# Swapping residues in a nanobody aimed at mL53

The target is large ribosomal subunit protein mL53, from Saccharomycetales.

Target sequence: MITKYFTSAIVRMPPAGHAAKLARVFLAQIPPRQRTDIDVQFKLLNPTETAVPEIKVKFKDGTLLDVDPLTTSTREMVETFDRHSRKLQVEDALKE

Starting nanobody: EVQLVESGGGLVQPGGSLRLSCAASGRTDGIVFMAWFRQAPGQEREFVAGIIVIFGITLYADSVRGRFTNSRDNSKNTLYLQMNSLRAEDTAVYYCAASEEAILGKSARPDKGYYWGQGTLVTVSS

Predicted complex (target, then binder):
Amino acid sequence: MITKYFTSAIVRMPPAGHAAKLARVFLAQIPPRQRTDIDVQFKLLNPTETAVPEIKVKFKDGTLLDVDPLTTSTREMVETFDRHSRKLQVEDALKE
Amino acid sequence: EVQLVESGGGLVQPGGSLRLSCAASGRTDGIVFMAWFRQAPGQEREFVAGIIVIFGITLYADSVRGRFTNSRDNSKNTLYLQMNSLRAEDTAVYYCAASEEAILGKSARPDKGYYWGQGTLVTVSS
Repeated sequence: MITKYFTSAIVRMPPAGHAAKLARVFLAQIPPRQRTDIDVQFKLLNPTETAVPEIKVKFKDGTLLDVDPLTTSTREMVETFDRHSRKLQVEDALKE
Repeated sequence: EVQLVESGGGLVQPGGSLRLSCAASGRTDGIVFMAWFRQAPGQEREFVAGIIVIFGITLYADSVRGRFTNSRDNSKNTLYLQMNSLRAEDTAVYYCAASEEAILGKSARPDKGYYWGQGTLVTVSS
């Protein structure tokens, strides 16, 4: 997962299940050197609450993208965020 | 409702090692993030290391990366900081912190939304 262009993220999920596994993969794929550079808001939801799980990313260009943690596969999540990161990577290369 | 008690501070020579402990008690089932902060005299409290409790995912300030290791004993609600290759600039009061809602990264503030311990002094001197 290309995280170079992330500025912040919101991660909200129940303590177990698919959404929790997806959140773990999302957070673990942030390189250790970048984990303090990206502003992550993390909240654990009570499993009996009606609150909706969320993974949302803000990019350096101000773009906001999210995925539904209940239904999105790991591959789909990575592809969703990487598509925008690759766009920004191309734009950076053209500015040189 | 959450009490944090730090221990393991002391005097150590440069290049030495020290292991800090933070025991959490009270209503700890809502804690999602635990961290170490430190404050040298005349300085603001700064982030050192943190852990997302349920995932074991660690975060480190650049100044301590590769020298300090954050870990947790799941059975005892105890956070550890293994400090190796200590330097004079590591001299500070080290505080344990816990939060029911984690705000990580550069926007994290040491005085917002955290439970705090009383601190343990680490002195690195010849």

Residues are numbered sequentially along each chain, not by an antibody scheme. All the structures and outcomes here are computed predictions about the interface, not measurements.

## CDR3 and the target's strands

Does Val32Ile + Leu104Asp gain or lose predicted affinity? The binder's Val32, in CDR1, rests on the target's Phe42 and Leu44, while Leu104, in CDR3, lies against the target's Val40 and shares a backbone hydrogen bond with it. The variant loses a great deal in the model, which finds no reliable placement for it. A charge beside greasy Val40 is a plausible cause, though either swap could be responsible.

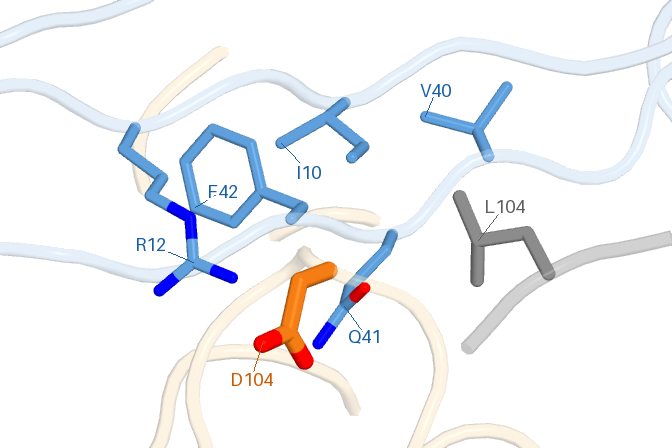
Leu104Asp overlaid on the earlier pose near Val40, Gln41 and Phe42, with the old side chain gray, the new one orange and target residues blue. Here and below, any dashes link polar atoms that lie close in one sampled model; the text goes by what most predictions agree on, which may be fewer bonds.

Might Leu104Phe + Gly105Ser make a weaker binder? Next to Leu104, Gly105 only grazes the target's Arg35, Thr36, Ile38 and Asp39. The prediction is about equivalent, so the starting design remains the template, the best so far on which swaps are made. Phe104 keeps both links to Val40, and Ser105 hydrogen-bonds to Asp39. Other contacts disappear, including the binder's Ser107 backbone bond to Asp39, so gains and losses may cancel.

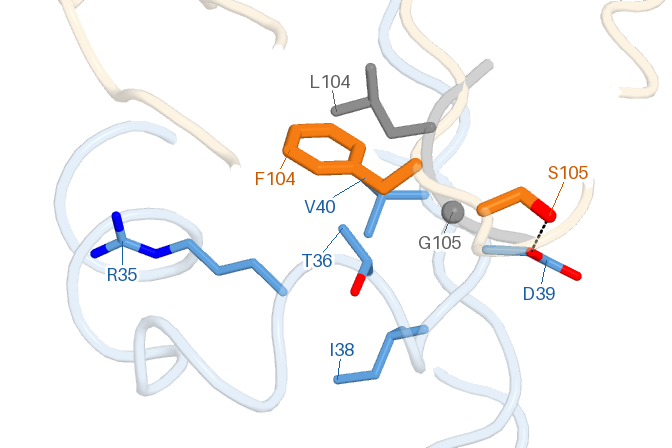
Leu104Phe + Gly105Ser beside the target's Arg35, Asp39 and Val40.

## CDR2 and the helical patch

Is binding enhanced by Ile57Leu? The binder's Ile57 nestles against the target's Leu27, Ala28 and Arg35. No, predicted binding is diminished, and the swap is dropped. The modelled complex is too uncertain to supply contacts. The two side chains differ only in branching, so shape may matter in this setting.

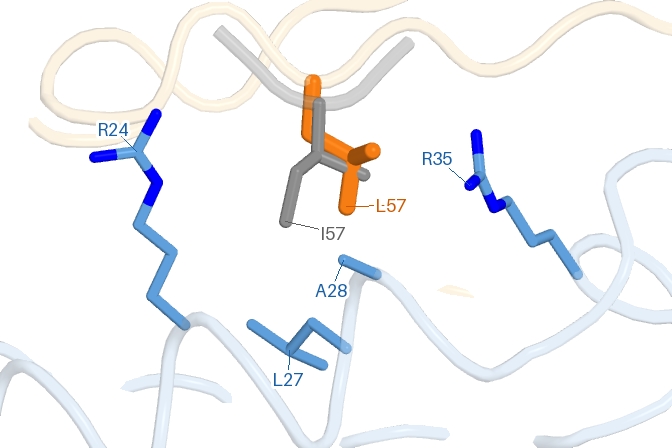
Ile57Leu among the target's Leu27, Ala28 and Arg35.

Ile57Asp + Ser107Lys: keep or toss? Ile57 sits on that same patch, and the binder's Ser107 hydrogen-bonds to the target's Asp39 through both backbone and side chain. Toss; predicted binding worsens sharply, with no dependable pose. Although each new charge has an opposite one nearby, the pair probably sacrifices both oily packing and a short polar link.

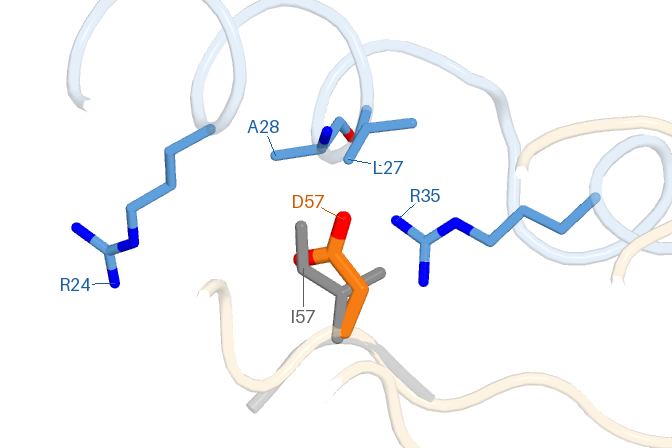
Ile57Asp overlaid on the earlier pose near the target's Leu27, Ala28 and Arg35.

Does Ile54Met gain or lose affinity? The binder's Ile54 just brushes the target's Phe42 and Leu44. Neither; predicted affinity is about unchanged, and the template stands. Met54 reaches the target's Met13 and Pro15, and the binder's Glu101 gains a salt bridge to Lys43. These extra contacts bring no clear benefit.

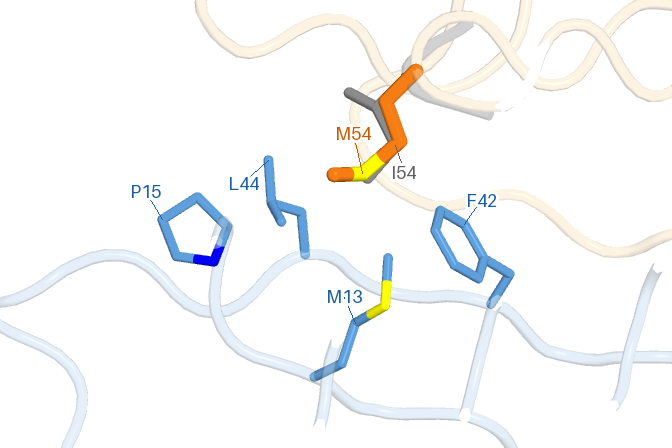
Ile54Met near the target's Met13, Pro15, Phe42 and Leu44.

## Around Asp39 and Phe42

Would Lys106Ser weaken the binder? Its Lys106 leans on the target's Asp37 and uses its backbone to hydrogen-bond with Thr36 and Asp39. It comes out equivalent in the prediction, so lysine stays. Ser106 gives up Asp37 but keeps both backbone bonds and adds a side-chain bond to Asp39. The backbone may be doing most of the work here.

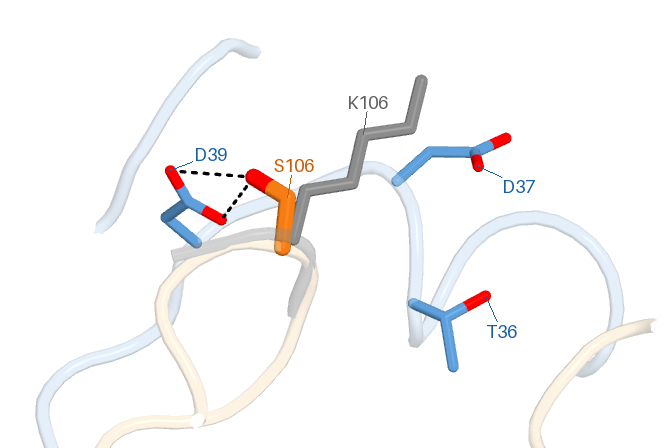
Lys106Ser beside the target's Thr36, Asp37 and Asp39.

Is binding enhanced by Phe55Met + Glu101Phe + Leu104Tyr? The binder's Phe55 touches the target's Met13, Ala23, Arg24, Leu27 and Phe42; Glu101 meets Lys43; and Leu104 holds Val40. Yes, predicted binding is greatly enhanced, and this becomes the template.

Met55 retains Arg24, Leu27 and Phe42, Phe101 merely skims Phe42, and Tyr104 preserves the Val40 contacts. The binder's Ile54 now presses on Phe42 and gains a backbone hydrogen bond to Arg24. Flexible methionine may let CDR2 settle more snugly, but the credit cannot be divided among the three swaps.

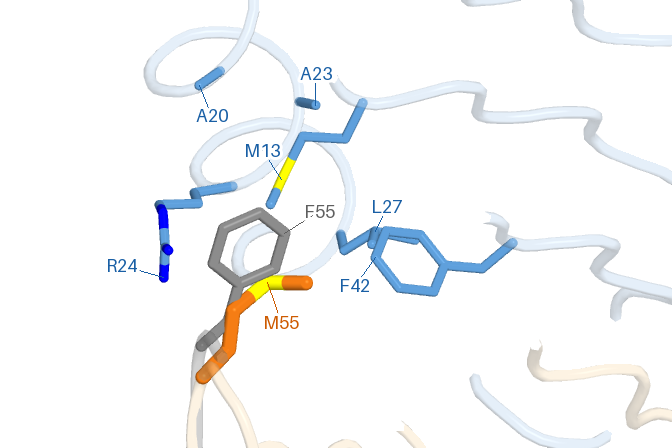
Phe55Met among the target's Met13, Ala23, Arg24, Leu27 and Phe42.

Ala102Val: keep or toss? The binder's Ala102 fits against the target's Phe42, and their backbones share a hydrogen bond. Toss; predicted binding falls steeply. Val102 keeps both contacts, but the binder's Ile52 loses Phe42 and Lys106 loses a salt bridge to Asp37. The branched side chain probably needs more room and nudges its neighbors away.

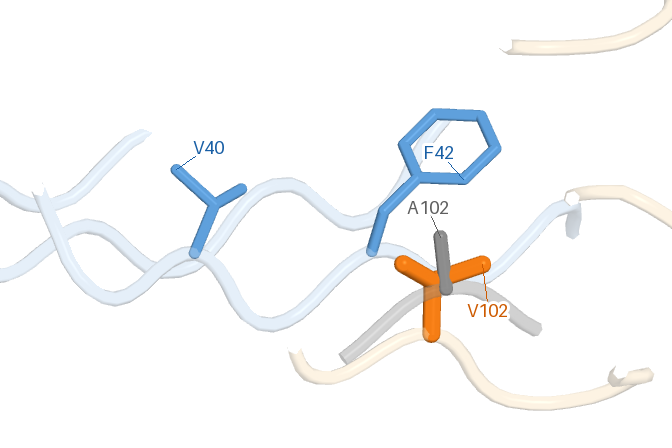
Ala102Val beside the target's Val40 and Phe42.

Does Ile52Val + Tyr104Phe + Gly105Lys gain or lose affinity? The binder's Ile52 rests on Phe42, Tyr104 holds Val40, and Gly105 passes lightly by Thr36, Ile38 and Asp39. It loses heavily in the prediction, leaving no trustworthy pose. Phenylalanine at 104 was tolerated earlier, so suspicion falls more on the shortened side chain at 52 or on lysine crowding glycine's place.

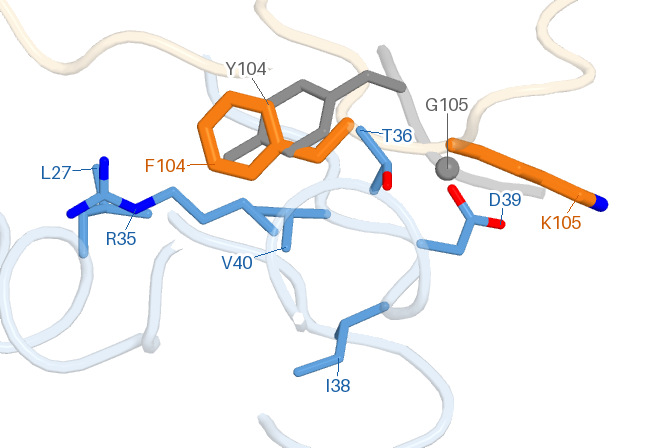
Tyr104Phe + Gly105Lys near the target's Thr36, Ile38, Asp39 and Val40.

## The Leu27 patch and the Val40 strand

Might Ile57Leu + Ile103Val make a weaker binder? The binder's Ile57 still touches Leu27, Ala28 and Arg35, while Ile103 lies on the target's Gln41. It is predicted to be stronger, in fact, and becomes the template. Leu57 keeps Leu27 and Arg35, Val103 draws back from Gln41, and Met55 leaves Phe42, none of which explains the gain. Ile57Leu alone hurt the starting design, so either its effect depends on the surrounding residues or Ile103Val outweighs it.

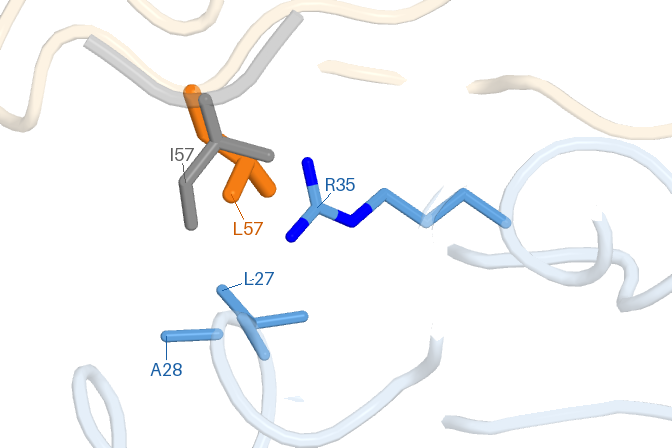
Ile57Leu beside the target's Leu27, Ala28 and Arg35.

Is binding enhanced by Tyr104Arg + Lys106His? The binder's Tyr104 covers Val40, and Lys106 adds a salt bridge with Asp37 to its backbone bonds with Thr36 and Asp39. No, predicted binding is much diminished, and the model cannot place the variant with any assurance. Arginine may suit the nonpolar valine poorly, and mostly uncharged histidine is unlikely to replace the salt bridge.

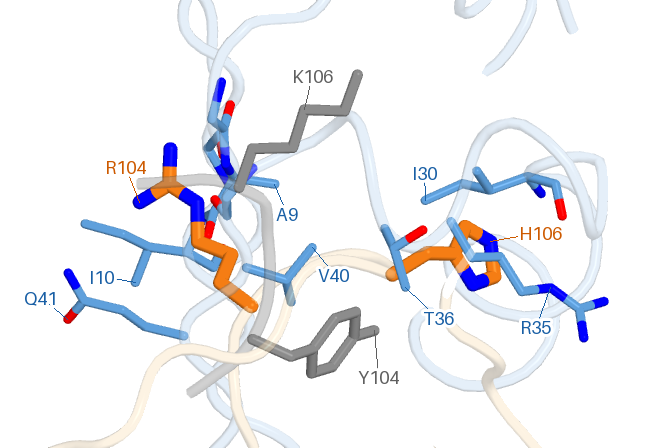
Tyr104Arg + Lys106His overlaid on the earlier pose near the target's Arg35, Thr36, Asp39 and Val40.

Leu57Phe + Tyr104Ser + Ser107Asp: keep or toss? The binder's Leu57 contacts Leu27 and Arg35, Tyr104 sits on Val40, and Ser107 hydrogen-bonds to Asp39. Toss; predicted binding is far worse, with no settled pose. Any of the three could contribute: a ring may crowd the helical patch, serine offers Val40 little surface, and aspartate should repel Asp39.

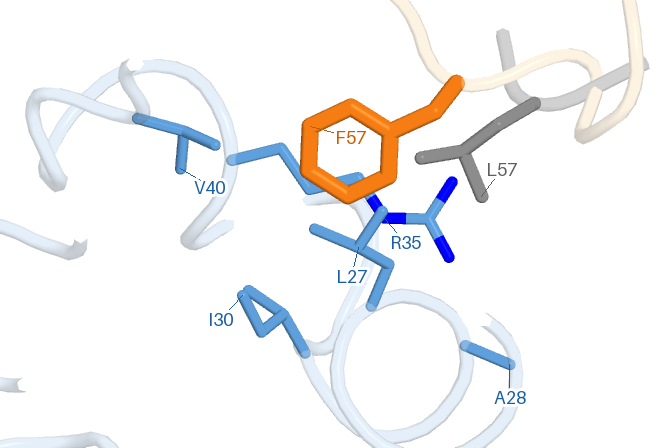
Leu57Phe near the target's Leu27, Ala28 and Arg35.

Does Phe101Ile + Tyr104Arg gain or lose affinity? The binder's Phe101 has only a glancing contact with Phe42, whereas Tyr104 is seated on Val40. Predicted affinity drops a long way, and the pose is again unresolved. Both variants carrying Arg104 fare poorly, which suggests that charge is unwelcome there, although neither tests it alone.

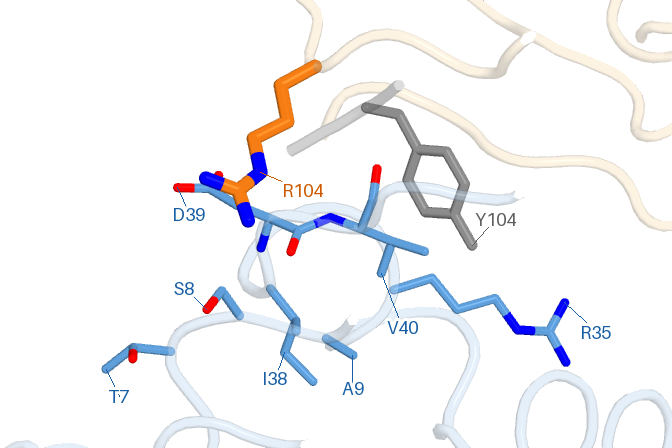
Tyr104Arg overlaid on the earlier pose near the target's Arg35, Ile38, Asp39 and Val40.

## Along the CDR3 loop

Would Ser99Gly weaken the binder? Its Ser99, at the base of CDR3, has no lasting contact with the target. On the contrary, predicted binding is stronger, and the swap joins the template. Gly99 makes no lasting contact either, so the effect is presumably indirect. Glycine's backbone freedom may help the loop take up its bound shape.

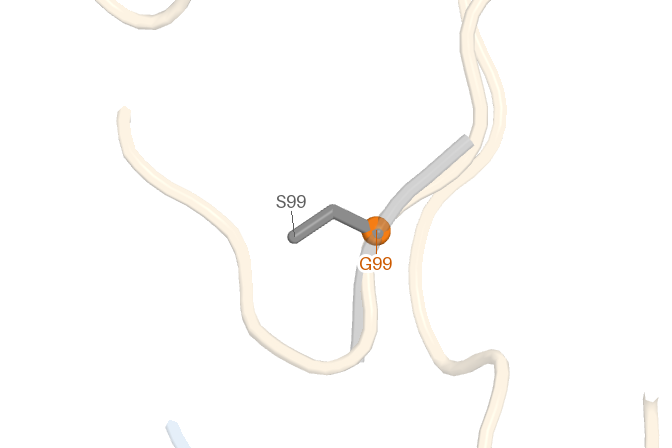
Ser99Gly, with no target residue close enough to be drawn.

Is binding enhanced by Phe101Tyr? The binder's Phe101 sits at the fringe of the target's Phe42. No, predicted binding is essentially unaltered, and phenylalanine stays. Tyr101 brushes Phe42 and Lys43 without engaging either firmly, so its added hydroxyl seems to have little to do.

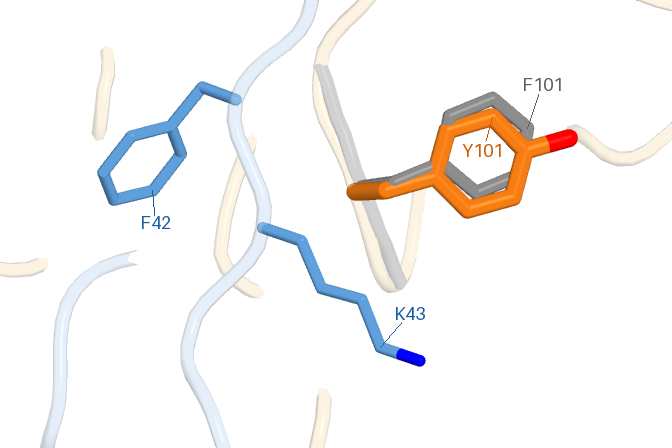
Phe101Tyr near the target's Phe42 and Lys43.

Gly105Ala: keep or toss? The binder's Gly105 lies close to Thr36, Ile38 and Asp39 but hardly meets them. Toss; the prediction is much worse. Ala105 presses on Asp39 and Tyr104 picks up Arg35, but Lys106 slips off Asp37, and both Lys106 and Ser107 lose their backbone bonds to Asp39. A side chain here probably displaces the loop. Serine, tolerated earlier alongside Leu104Phe, may have compensated with a hydrogen bond that alanine cannot make.

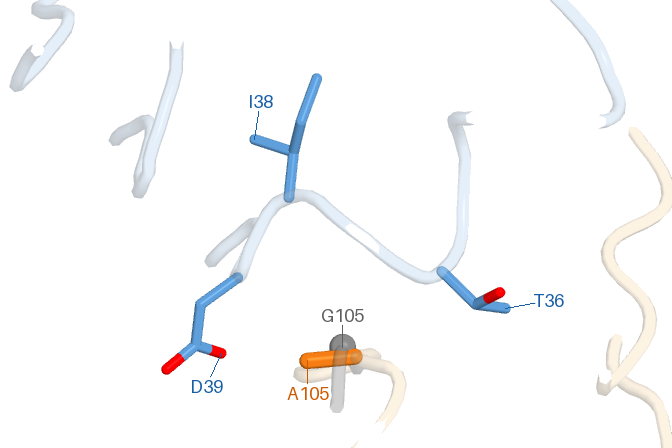
Gly105Ala beside the target's Thr36, Ile38 and Asp39.

Does Val103Ile + Tyr104Leu + Ala108Asn gain or lose affinity? The binder's Val103 skims Val40 and Gln41, Tyr104 holds Val40, and Ala108 just reaches Asp39. It is predicted to lose substantially. Leu104 keeps the Val40 contacts, Ile103 only grazes Val40, and Asn108 finds no steady partner. Lys106 loses its backbone bond to Thr36 and its hold on Asp37, suggesting a shifted loop. Two of these swaps restore starting residues, but no single one can be blamed.

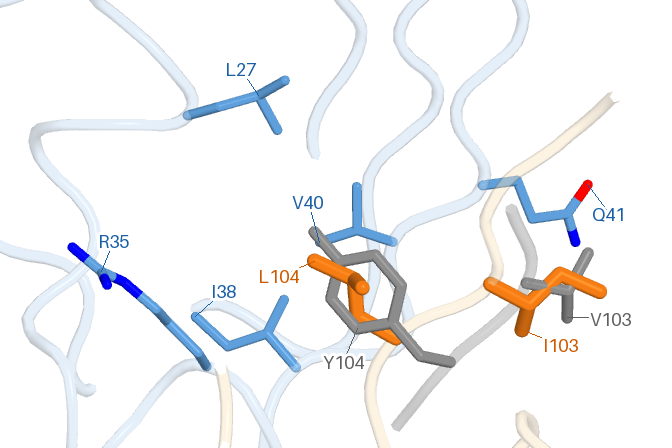
Val103Ile + Tyr104Leu near the target's Ile38, Val40 and Gln41.

Might Thr58Val + Ala102Gly make a weaker binder? The binder's Thr58 hydrogen-bonds through its backbone to the target's Arg35, and Ala102 both touches and hydrogen-bonds with Phe42. Yes, it is predicted to be weaker, and the template stands. Both backbone bonds survive, but Gly102 no longer packs against Phe42 and Ile54 loses Leu44, despite new contacts elsewhere. The missing methyl is a likely cost, though Thr58Val may share the blame.

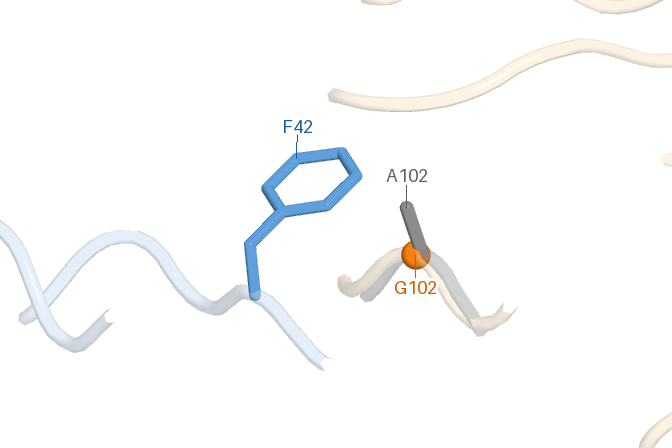
Ala102Gly beside the target's Phe42.

## The assembled interface

The best design overall carries Phe55Met + Ile57Leu + Ser99Gly + Glu101Phe + Ile103Val + Leu104Tyr. It is predicted to bind far better than the starting nanobody, and its interface is modelled with confidence.

Final sequence: EVQLVESGGGLVQPGGSLRLSCAASGRTDGIVFMAWFRQAPGQEREFVAGIIVIMGLTLYADSVRGRFTNSRDNSKNTLYLQMNSLRAEDTAVYYCAAGEFAVYGKSARPDKGYYWGQGTLVTVSS

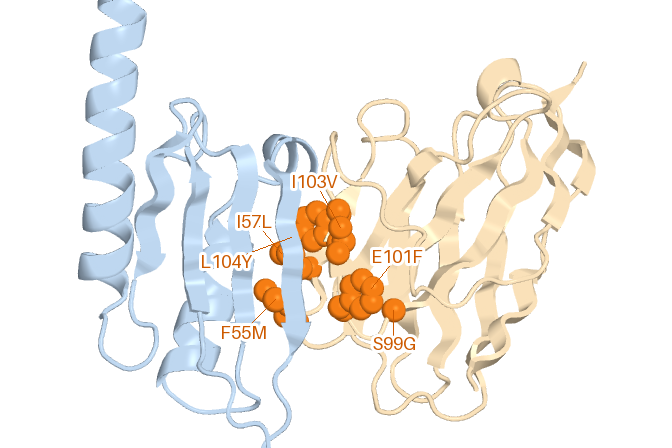
The whole final complex, with the target pale blue, the binder pale orange and side chains that differ from the start as orange spheres.

## What mL53 wants from a binder

The predictions favor a CDR3 that runs along the target's backbone, with binder positions 102, 104 and 106 hydrogen-bonding to Phe42, Val40 and Thr36, and the backbones of 106 and 107 holding Asp39. They favor alanine at 102, a large uncharged side chain such as tyrosine at 104, glycine at 105 and serine at 107. Position 106 accepts lysine or, in the starting design, serine. Glycine at 99 helps without touching the target.

Nonpolar side chains carry much of the remaining modelled interface. The binder's Val32, Ile52 and Ile54 cover the patch formed by the target's Met13, Phe42 and Leu44, while Met55 and Leu57 meet Leu27 and the nearby arginines. Thr58 and Leu59 engage Arg35, and framework Arg65 bonds to the backbone of Pro32.

The clearest things to avoid are extra bulk at 102 and alanine at 105. Charges at 57, 104, 105 and 107 also appear only in variants predicted to be far worse, though always alongside other swaps. More contacts do not reliably improve the prediction, so the better guide is whether a swap leaves CDR3's backbone bonds and the packing around Phe42 in place.